# Study guide: a nanobody against a carrier domain

## The starting design and how it sits

The target is a carrier domain-containing protein from an unclassified member of the Gemmatimonadota. Carrier domains are small helical proteins that hold reaction intermediates on a flexible arm attached to a conserved serine.

Target sequence: MPVTEILERTRAYVRDNFLYMRPDFVLGDDDPLLAKGVIDSMGVMEMIGFLTSEFGIAVADEEVTEENLGSVSAIARFVSGKARQTEAA

The binder is a nanobody, a single antibody domain that usually meets its target through three variable loops, CDR1 to CDR3, carried on a framework.

Starting binder sequence: QVQLQESGGGLVQPGGSLRLSCAASGDTSYMRAVGWYRQAPGHQRELVAVKIIGGGRMYTESVKGRFTISRDNARKMVYLQMNSLKPEDTAVYYCNALLVYPTGSGNLMESYWGQGTQVTVSS

Here is the predicted structure of the unmutated complex.
């Protein structure tokens, strides 16, 4: 799946589930989701469920980090990298 | 069910340090995240720091580099080391635990909260 499609689906998920009550909030792809108050710990767990079901990837506990999941762009890089690992098997 | 008890709050001068502690009791086997939130008068409760069990730590922007969350699993303790404190850090600090229960149709999530501990940074 192209990275641009992963980005688009992730943006839509974040807006629909965490920003629907804030239509004027401008979400940039690199905005830190937790640091800007877009999600909390429950939101992180909901996001993992979305990534698993939408993109068919597994997310290990040690992979739940700011580097991997902290922004829309980080998530897209993480998902893209997991897909390549699955193909290389 | 989990019960949480905070301690370590108090009055401190700007630039000072405090260490908050949170003791967890009850059934902690489904805990997936522990963290600290804070609430100043007239403001909504905001996340300060979270530790994902088995994973990483995440912080709100205003405390990065100054606060450190840590966990002692053997003692069922969560800590928040707060350095370089500012008057803007004045708030009631709450310990939080997120439990995730697998079910046949999905996951149930439940948050548990402590009673809060006051941190006051005098200007």
């Amino acid at each position: 799946m192209p990275v641009t499609e992963i980005l688009e689906r992730t943006r839509a998920y974040v807006r629909d589930n965490f920003l629907y009550m804030r239509p004027d909030f401008v979400l940039g792809d690199d905005d830190p989701l937790l640091a800007k108050g877009v999600i909390d710990s429950m939101g992180v767990m909901e996001m993992i469920g979305f990534l698993t079901s939408e993109f068919g990837i597994a997310v290990a506990d040690e992979e739940v980090t700011e580097e991997n999941l902290g922004s829309v762009s980080a998530i897209a890089r993480f998902v893209s990298g997991k897909a390549r690992q699955t193909e290389a098997a | 069910q989990v019960q949480l008890q905070e301690s370590g709050g108090g009055l401190v001068q700007p630039g000072g340090s405090l260490r908050l502690s949170c003791a967890a009791s009850g059934d902690t086997s489904y805990m997936r995240a522990v963290g600290w939130y804070r609430q100043a008068p007239g403001h909504q409760r905001e996340l300060v720091a979270v530790k994902i069990i088995g994973g990483g730590r995440m912080y709100t922007e205003s405390v990065k580099g100054r606060f450190t969350i840590s966990r002692d699993n053997a003692r069922k303790m969560v800590y928040l080391q707060m350095n370089s404190l500012k008057p803007e850090d004045t708030a009631v600090y709450y310990c939080n635990a997120l439990l995730v229960y697998p079910t046949g149709s999905g996951n149930l999530m439940e948050s548990y909260w402590g009673q809060g501990t006051q941190v006051t940074v005098s200007s």

Residue numbers simply count along each chain as shown. Every structure and every outcome here comes from a prediction model; nothing has been measured in the laboratory.

In the starting pose, the binder's CDR2 lies along target residues Asp61 to Glu66. Ile52 packs against target Met45 and Val64, Met58 covers Leu34, Val64, Thr65 and Glu66, and the backbones of Gly54 and Gly56 hydrogen-bond with the backbones of Glu62 and Val64. CDR3 places Leu98 and Met109 on the target helix containing Ser41, Met42, Met45 and Glu46. From the framework, Leu47 packs on target Leu34, Thr60 hydrogen-bonds to the backbone of Ala35, and Lys64 forms a salt bridge with Glu66.

Each variant below changes the parent sequence, meaning the best-ranked design so far. A variant that ranks higher becomes the new parent.

## Ala33→Ser with Gly54→His

Q: In CDR1, Ala33 makes only slight contact with target Ser41. In CDR2, Gly54 pairs backbone to backbone with Glu62. What happens when they become serine and histidine?

A: The variant ranks far lower, and the parent sequence stands. The model no longer gives a trustworthy placement at either position. Histidine's bulk where glycine had no side chain may be part of the problem, but the two mutations are not separated.

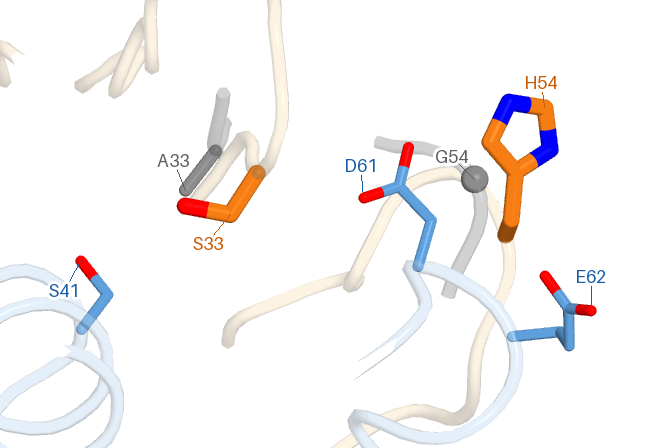
Close-up of Gly54→His and Ala33→Ser, with the old side chains in gray, the new ones in orange, and target residues Ser41, Asp61 and Glu62 in blue. Dashes in these pictures mark polar contacts in a single prediction; only those that persist from model to model count as bonds in the text.

## Ile52→Leu with Tyr59→Gln

Q: Ile52 packs on target Met45 and Val64, while nearby Tyr59 lightly touches Leu34 and Ala35. How does the parent sequence respond to leucine at 52 and glutamine at 59?

A: Predicted affinity is lower, so the parent is kept. Leu52 reaches Asp61 as well as Met45 and Val64, and Gln59 brushes Leu34 and Glu66. Binder Tyr37 gains hydrogen bonds to Ser41, and Gly54's backbone gains one to Asp61. The Gly56, Thr60 and Lys64 contacts disappear. Losing the Lys64 salt bridge may contribute, but contacts alone do not settle the matter.

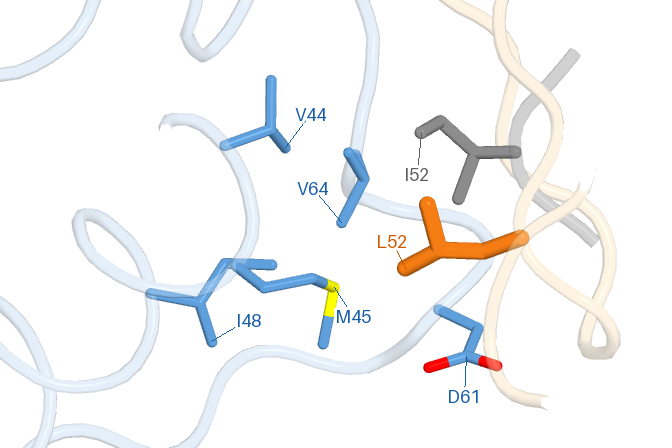
Close-up of Ile52→Leu, with target residues Val44, Met45, Ile48, Asp61 and Val64 drawn.

## Ile52→Met with Gly56→Arg

Q: Methionine now replaces Ile52, which packs on Met45 and Val64, and arginine replaces Gly56, whose backbone pairs with that of Val64. Is the combination tolerated?

A: No, it is predicted to be strongly damaging, and the parent is unchanged. Neither new residue has a reliable modelled position. A long, charged side chain in place of glycine could crowd the loop, though this pair alone cannot show which mutation is at fault.

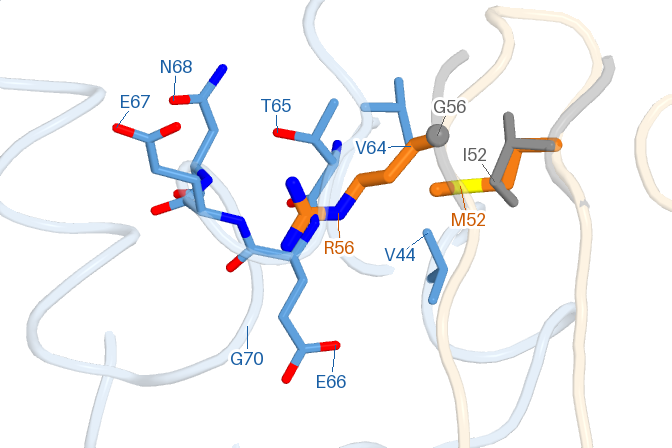
Close-up of Ile52→Met and Gly56→Arg, with the variant laid onto the parent's pose and target residues Val44, Val64, Thr65, Glu66, Glu67, Asn68 and Gly70 drawn.

## Ile53→Phe with Tyr59→Phe

Q: Ile53 grazes target Asp61, and Tyr59 grazes Leu34 and Ala35. What does phenylalanine do at both positions?

A: It is predicted to impair binding severely, so the parent sequence carries on. The interface is not modelled with confidence. The larger ring at 53 may fit poorly, but the slight contacts made by the old residues do not explain so large a drop.

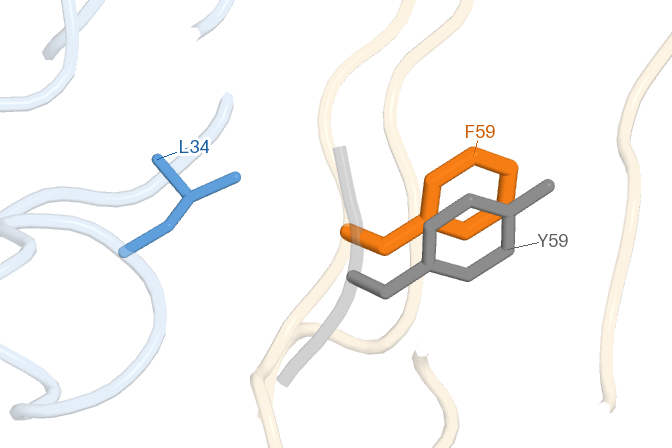
Close-up of Tyr59→Phe, with target residue Leu34 drawn.

## Gly54→Ser with Gly55→Leu

Q: Gly54 pairs with the backbone of Glu62, and Gly55 lies lightly against Asp61, Glu62 and Val64. Can these neighbours become serine and leucine?

A: The variant ranks far lower than the parent, which remains in place. No dependable pose emerges. Two side chains now occupy a stretch that had none, and the added bulk is a plausible cause, without showing which mutation matters more.

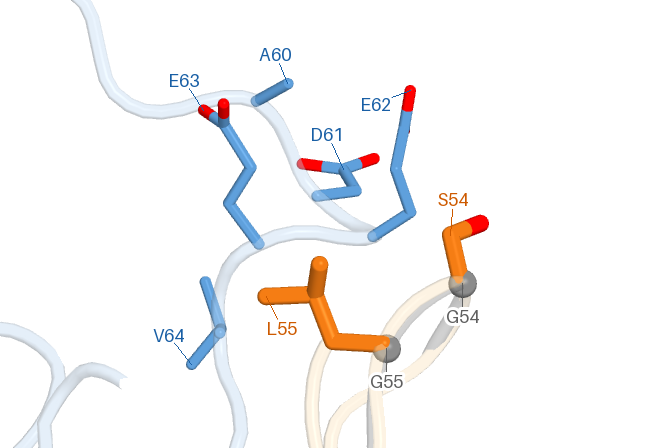
Close-up of Gly55→Leu and Gly54→Ser, with the variant laid onto the parent's pose and target residues Ala60, Asp61, Glu62, Glu63 and Val64 drawn.

## Ile52→Arg

Q: Here a single mutation gives position 52 a positive charge in place of the isoleucine that packs on Met45 and Val64. What follows?

A: Predicted affinity is far lower, and the parent sequence is retained. The model cannot place Arg52 with confidence. Since nothing else changes, the loss belongs to this mutation, probably because a charged group is a poor match for nonpolar Met45 and Val64.

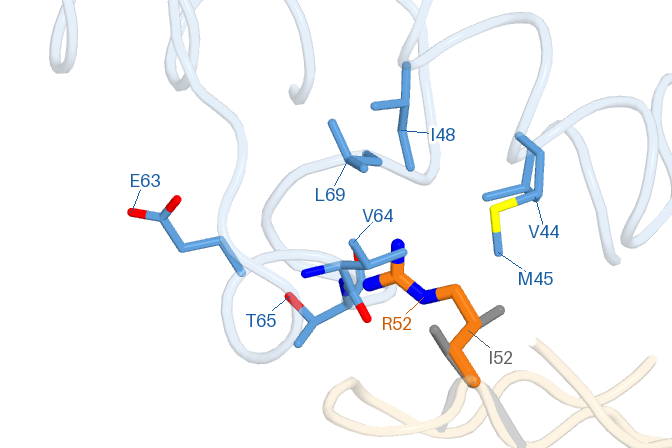
Close-up of Ile52→Arg, with the variant laid onto the parent's pose and target residues Val44, Met45, Ile48, Glu63, Val64, Thr65 and Leu69 drawn.

## Met109→Leu

Q: In CDR3, Met109 packs on target Met42, Met45 and Glu46. Does leucine, another nonpolar residue, serve as well?

A: Not in this parent: the variant ranks far lower and is set aside. The pose loses its reliability. Leucine is similar in character, so the contacts offer no clear explanation for the size of the fall.

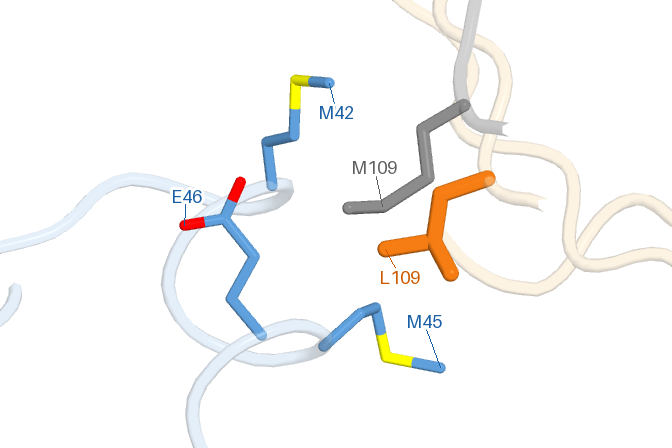
Close-up of Met109→Leu, with target residues Met42, Met45 and Glu46 drawn.

## Ile52→Met

Q: Methionine returns to position 52, this time with Gly56 intact. How does it compare with the isoleucine that packs on Met45 and Val64?

A: It is predicted to be advantageous, and Met52 joins the parent sequence. Met52 packs on Met45, Val64 and also Asp61. Tyr37 now hydrogen-bonds to both the side chain and backbone of Ser41, and Gly54's backbone to Asp61, while the earlier Gly56–Val64, Thr60 and Lys64 contacts are lost. Methionine's longer, flexible side chain may explain the extra reach. The result also points to Gly56→Arg as the harmful half of the earlier pair.

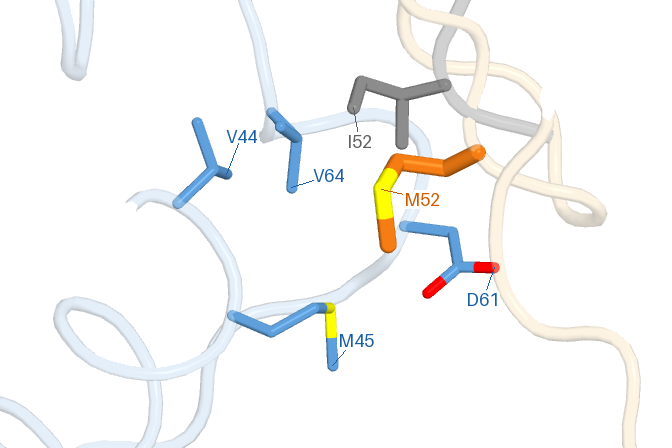
Close-up of Ile52→Met, with target residues Val44, Met45, Asp61 and Val64 drawn.

## Arg57→Thr with Met58→Phe

Q: In the Met52 parent, Arg57 pairs backbone to backbone with Val64, and Met58 packs on Leu34, Val44, Val64, Thr65, Glu66 and Leu69. What if they become threonine and phenylalanine?

A: Binding is predicted to be badly impaired, so the parent does not change. Neither position is modelled reliably. Phenylalanine's stiffer ring may not follow the surface that flexible Met58 covers, though the loss of Arg57 could also matter.

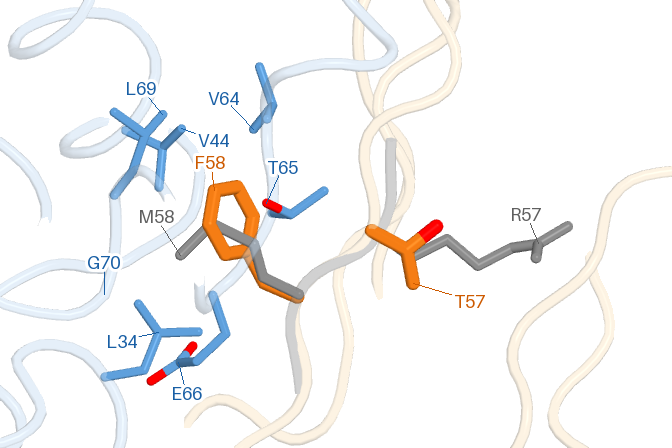
Close-up of Met58→Phe and Arg57→Thr, with the variant laid onto the parent's pose and target residues Leu34, Val44, Val64, Thr65, Glu66, Leu69 and Gly70 drawn.

## Gly54→Val with Arg57→Ile

Q: Gly54's backbone now hydrogen-bonds to Asp61, and Arg57's backbone pairs with Val64. Do valine and isoleucine preserve this arrangement?

A: Apparently not. The variant ranks far lower, the modelled interface is unreliable, and the parent is kept. Valine adds bulk at a glycine, a likely but unproven source of trouble given the second mutation.

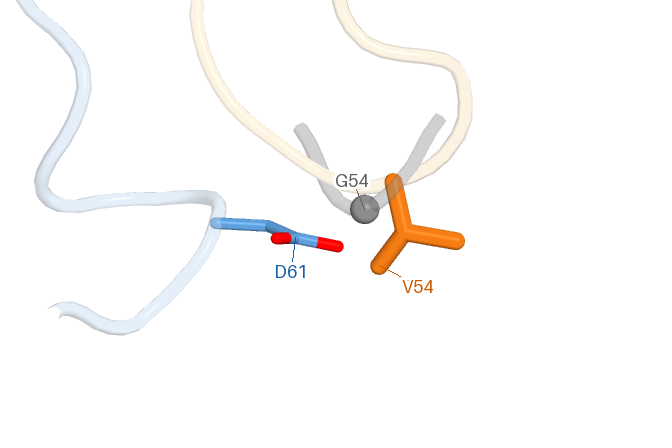
Close-up of Gly54→Val, with target residue Asp61 drawn.

## Gly55→Pro with Tyr59→Leu

Q: Gly55 lightly meets Asp61 and Glu62, and Tyr59 lightly meets Leu34 and Glu66. What is the effect of proline and leucine?

A: Predicted affinity is far lower, and the parent sequence survives again. The model finds no convincing placement. Proline stiffens the backbone where glycine is most flexible, which may distort the loop, but the pair leaves the blame shared.

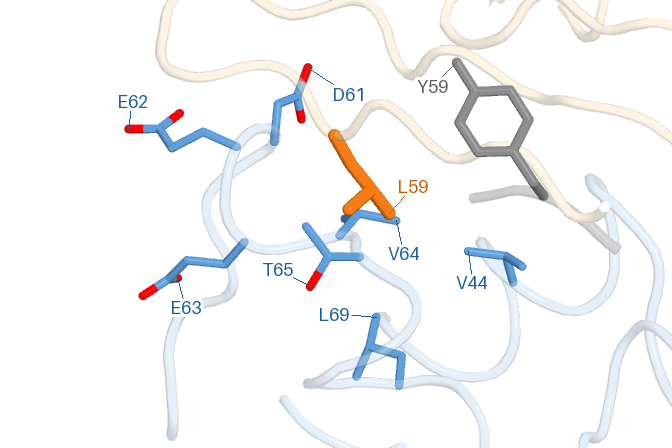
Close-up of Tyr59→Leu, with the variant laid onto the parent's pose and target residues Val44, Asp61, Glu62, Glu63, Val64, Thr65 and Leu69 drawn.

## Gly56→Arg with Arg57→Lys

Q: Gly56 now pairs with the backbone of Asp61, and Arg57 with that of Val64. Can arginine and lysine take over?

A: This variant is predicted to be severely damaging and is not carried forward. Confidence in the pose is lost. Lysine keeps the positive charge at 57, so the bulky arginine replacing Gly56 is the likelier culprit, though that remains an inference.

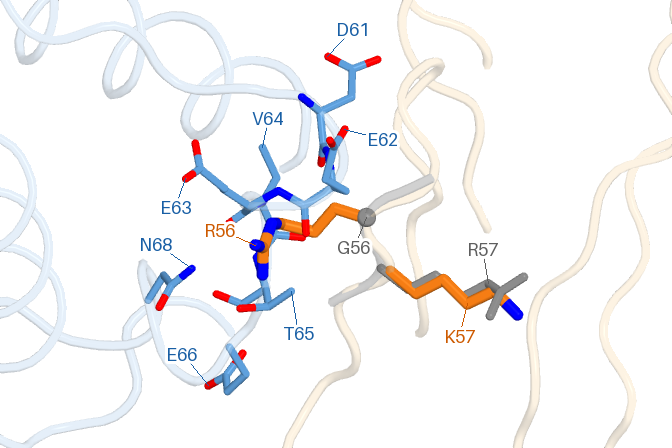
Close-up of Gly56→Arg and Arg57→Lys, with the variant laid onto the parent's pose and target residues Asp61, Glu62, Glu63, Val64, Thr65, Glu66 and Asn68 drawn.

## Tyr59→Ser with Ser111→Arg

Q: Tyr59 makes light contact with Leu34 and Glu66, and in CDR3 Ser111 makes light contact with Met42. What do serine at 59 and arginine at 111 bring?

A: They bring a far lower rank, and the parent holds. Yet Arg111 forms a salt bridge with target Asp40 and packs on Met42, while Ser59 only skims Glu66. The listed contacts do not explain the drop; a new salt bridge is evidently no guarantee of a better prediction.

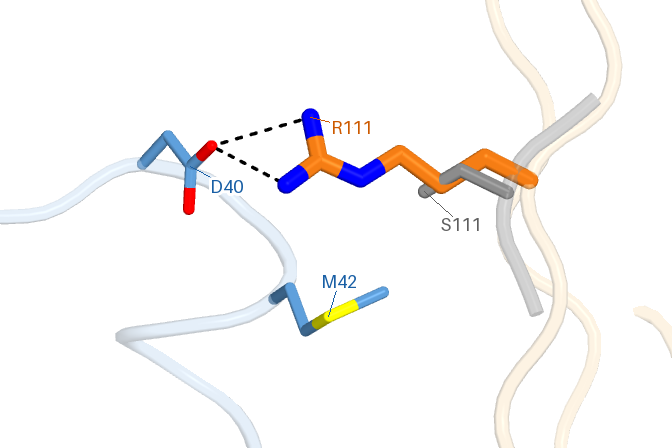
Close-up of Ser111→Arg, with target residues Asp40 and Met42 drawn.

## Leu98→Ile with Met109→Leu

Q: Leu98 packs on Met42 and Met45, and Met109 on Met42, Met45 and Glu46. What happens when both CDR3 residues change to other nonpolar ones?

A: The variant ranks higher, and both mutations enter the parent sequence. Ile98 packs on Ser41, Met42 and Met45, and Leu109 on Met42 and Met45. Tyr37 and Leu47 now pack on Ser41, Asn96 hydrogen-bonds to it, and Arg32 leaves Met45. The reshaped nonpolar pair may allow a closer fit around Ser41. Met109→Leu failed alone in the earlier Ile52 parent, so its effect seems to depend on context.

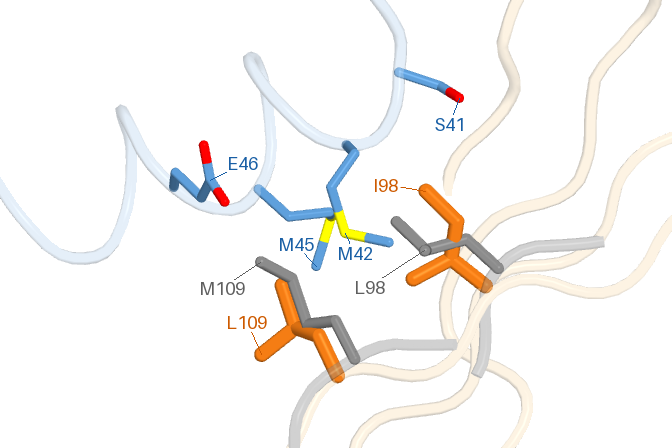
Close-up of Leu98→Ile and Met109→Leu, with target residues Ser41, Met42, Met45 and Glu46 drawn.

## Met58→Val with Ile98→Ser

Q: Met58 packs on Leu34, Val44, Val64, Thr65, Glu66 and Leu69, and Ile98 on Ser41, Met42 and Met45. Can smaller valine and serine replace them?

A: The change is predicted to impair binding greatly, so the parent stays. Neither residue is placed dependably. Both mutations shorten side chains that pack on the target, and lost packing is a reasonable explanation for the pair.

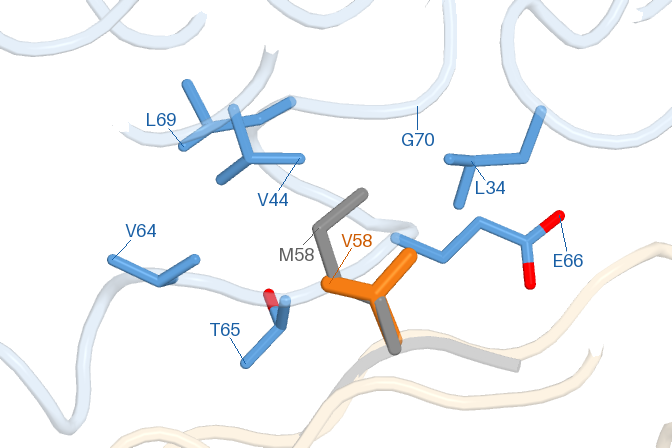
Close-up of Met58→Val, with target residues Leu34, Val44, Val64, Thr65, Glu66, Leu69 and Gly70 drawn.

## Glu110→Val with Ser111→Asp

Q: Glu110 and Ser111 each touch target Met42 only lightly. How does the parent fare with valine and aspartate there?

A: Predicted affinity is higher, and both mutations are adopted. Val110 still touches Met42 lightly, whereas Asp111 packs on it. Swapping a charged residue for a nonpolar one beside Met42 may help, but the separate contributions are unknown.

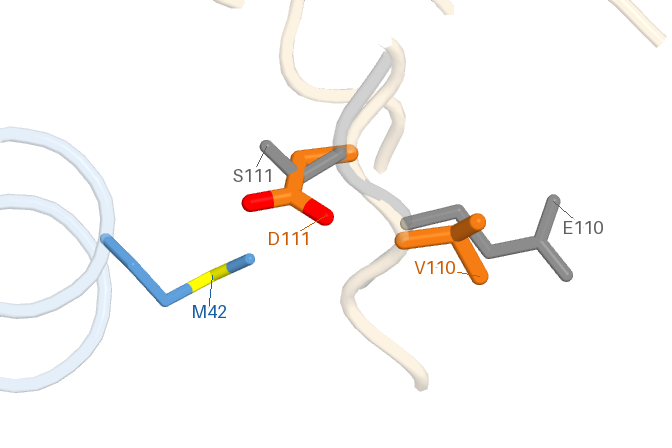
Close-up of Ser111→Asp and Glu110→Val, with target residue Met42 drawn.

## The overall best design

The best-ranked design carries Ile52→Met, Leu98→Ile, Met109→Leu, Glu110→Val and Ser111→Asp. It ranks far higher than the starting design, and its interface is modelled with confidence.

Final binder sequence: QVQLQESGGGLVQPGGSLRLSCAASGDTSYMRAVGWYRQAPGHQRELVAVKMIGGGRMYTESVKGRFTISRDNARKMVYLQMNSLKPEDTAVYYCNAILVYPTGSGNLLVDYWGQGTQVTVSS

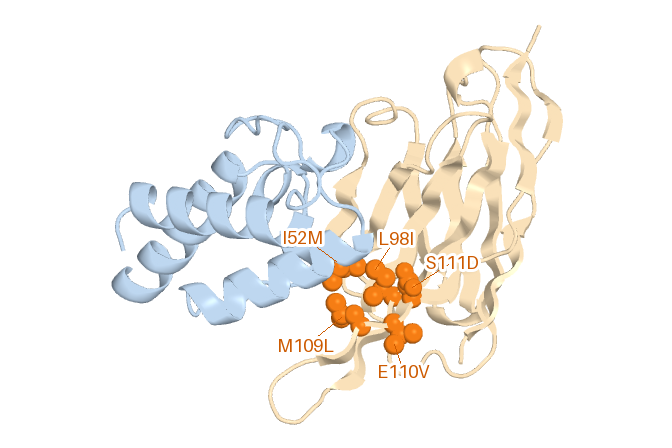
The whole final complex, with the target in pale blue, the binder in pale orange, and the side chains that differ from the start shown as orange spheres.

## What this target wants from a binder

The predictions favor a nonpolar core. At position 52, methionine ranks above isoleucine and arginine is strongly disfavored; leucine was tried only alongside Tyr59→Gln, so its own merit is open. Met58 covers the broadest patch, from Leu34 to Leu69, and variants with phenylalanine or valine there fall far, though always with a partner mutation.

Positions 54, 55 and 56 favor glycine. Every replacement tried there belongs to a far lower-ranked variant, and the evidence is strongest against arginine at 56. Arg57, whose backbone pairs with Val64, and Tyr59 are also best left alone, with the same caution about paired mutations.

In CDR3, isoleucine at 98 and leucine at 109 suit the Met42 and Met45 surface together, in the Met52 background. Valine at 110 and aspartate at 111 are likewise supported only as a pair. Around them, Tyr37 and Asn96 offer polar contacts to Ser41, and Arg32 forms a salt bridge with Asp61; these three were never mutated, so their importance is inferred from the final pose.

What to avoid, on these predictions, is charge at position 52, bulk or stiffness in the glycine stretch, and the assumption that an added salt bridge must help.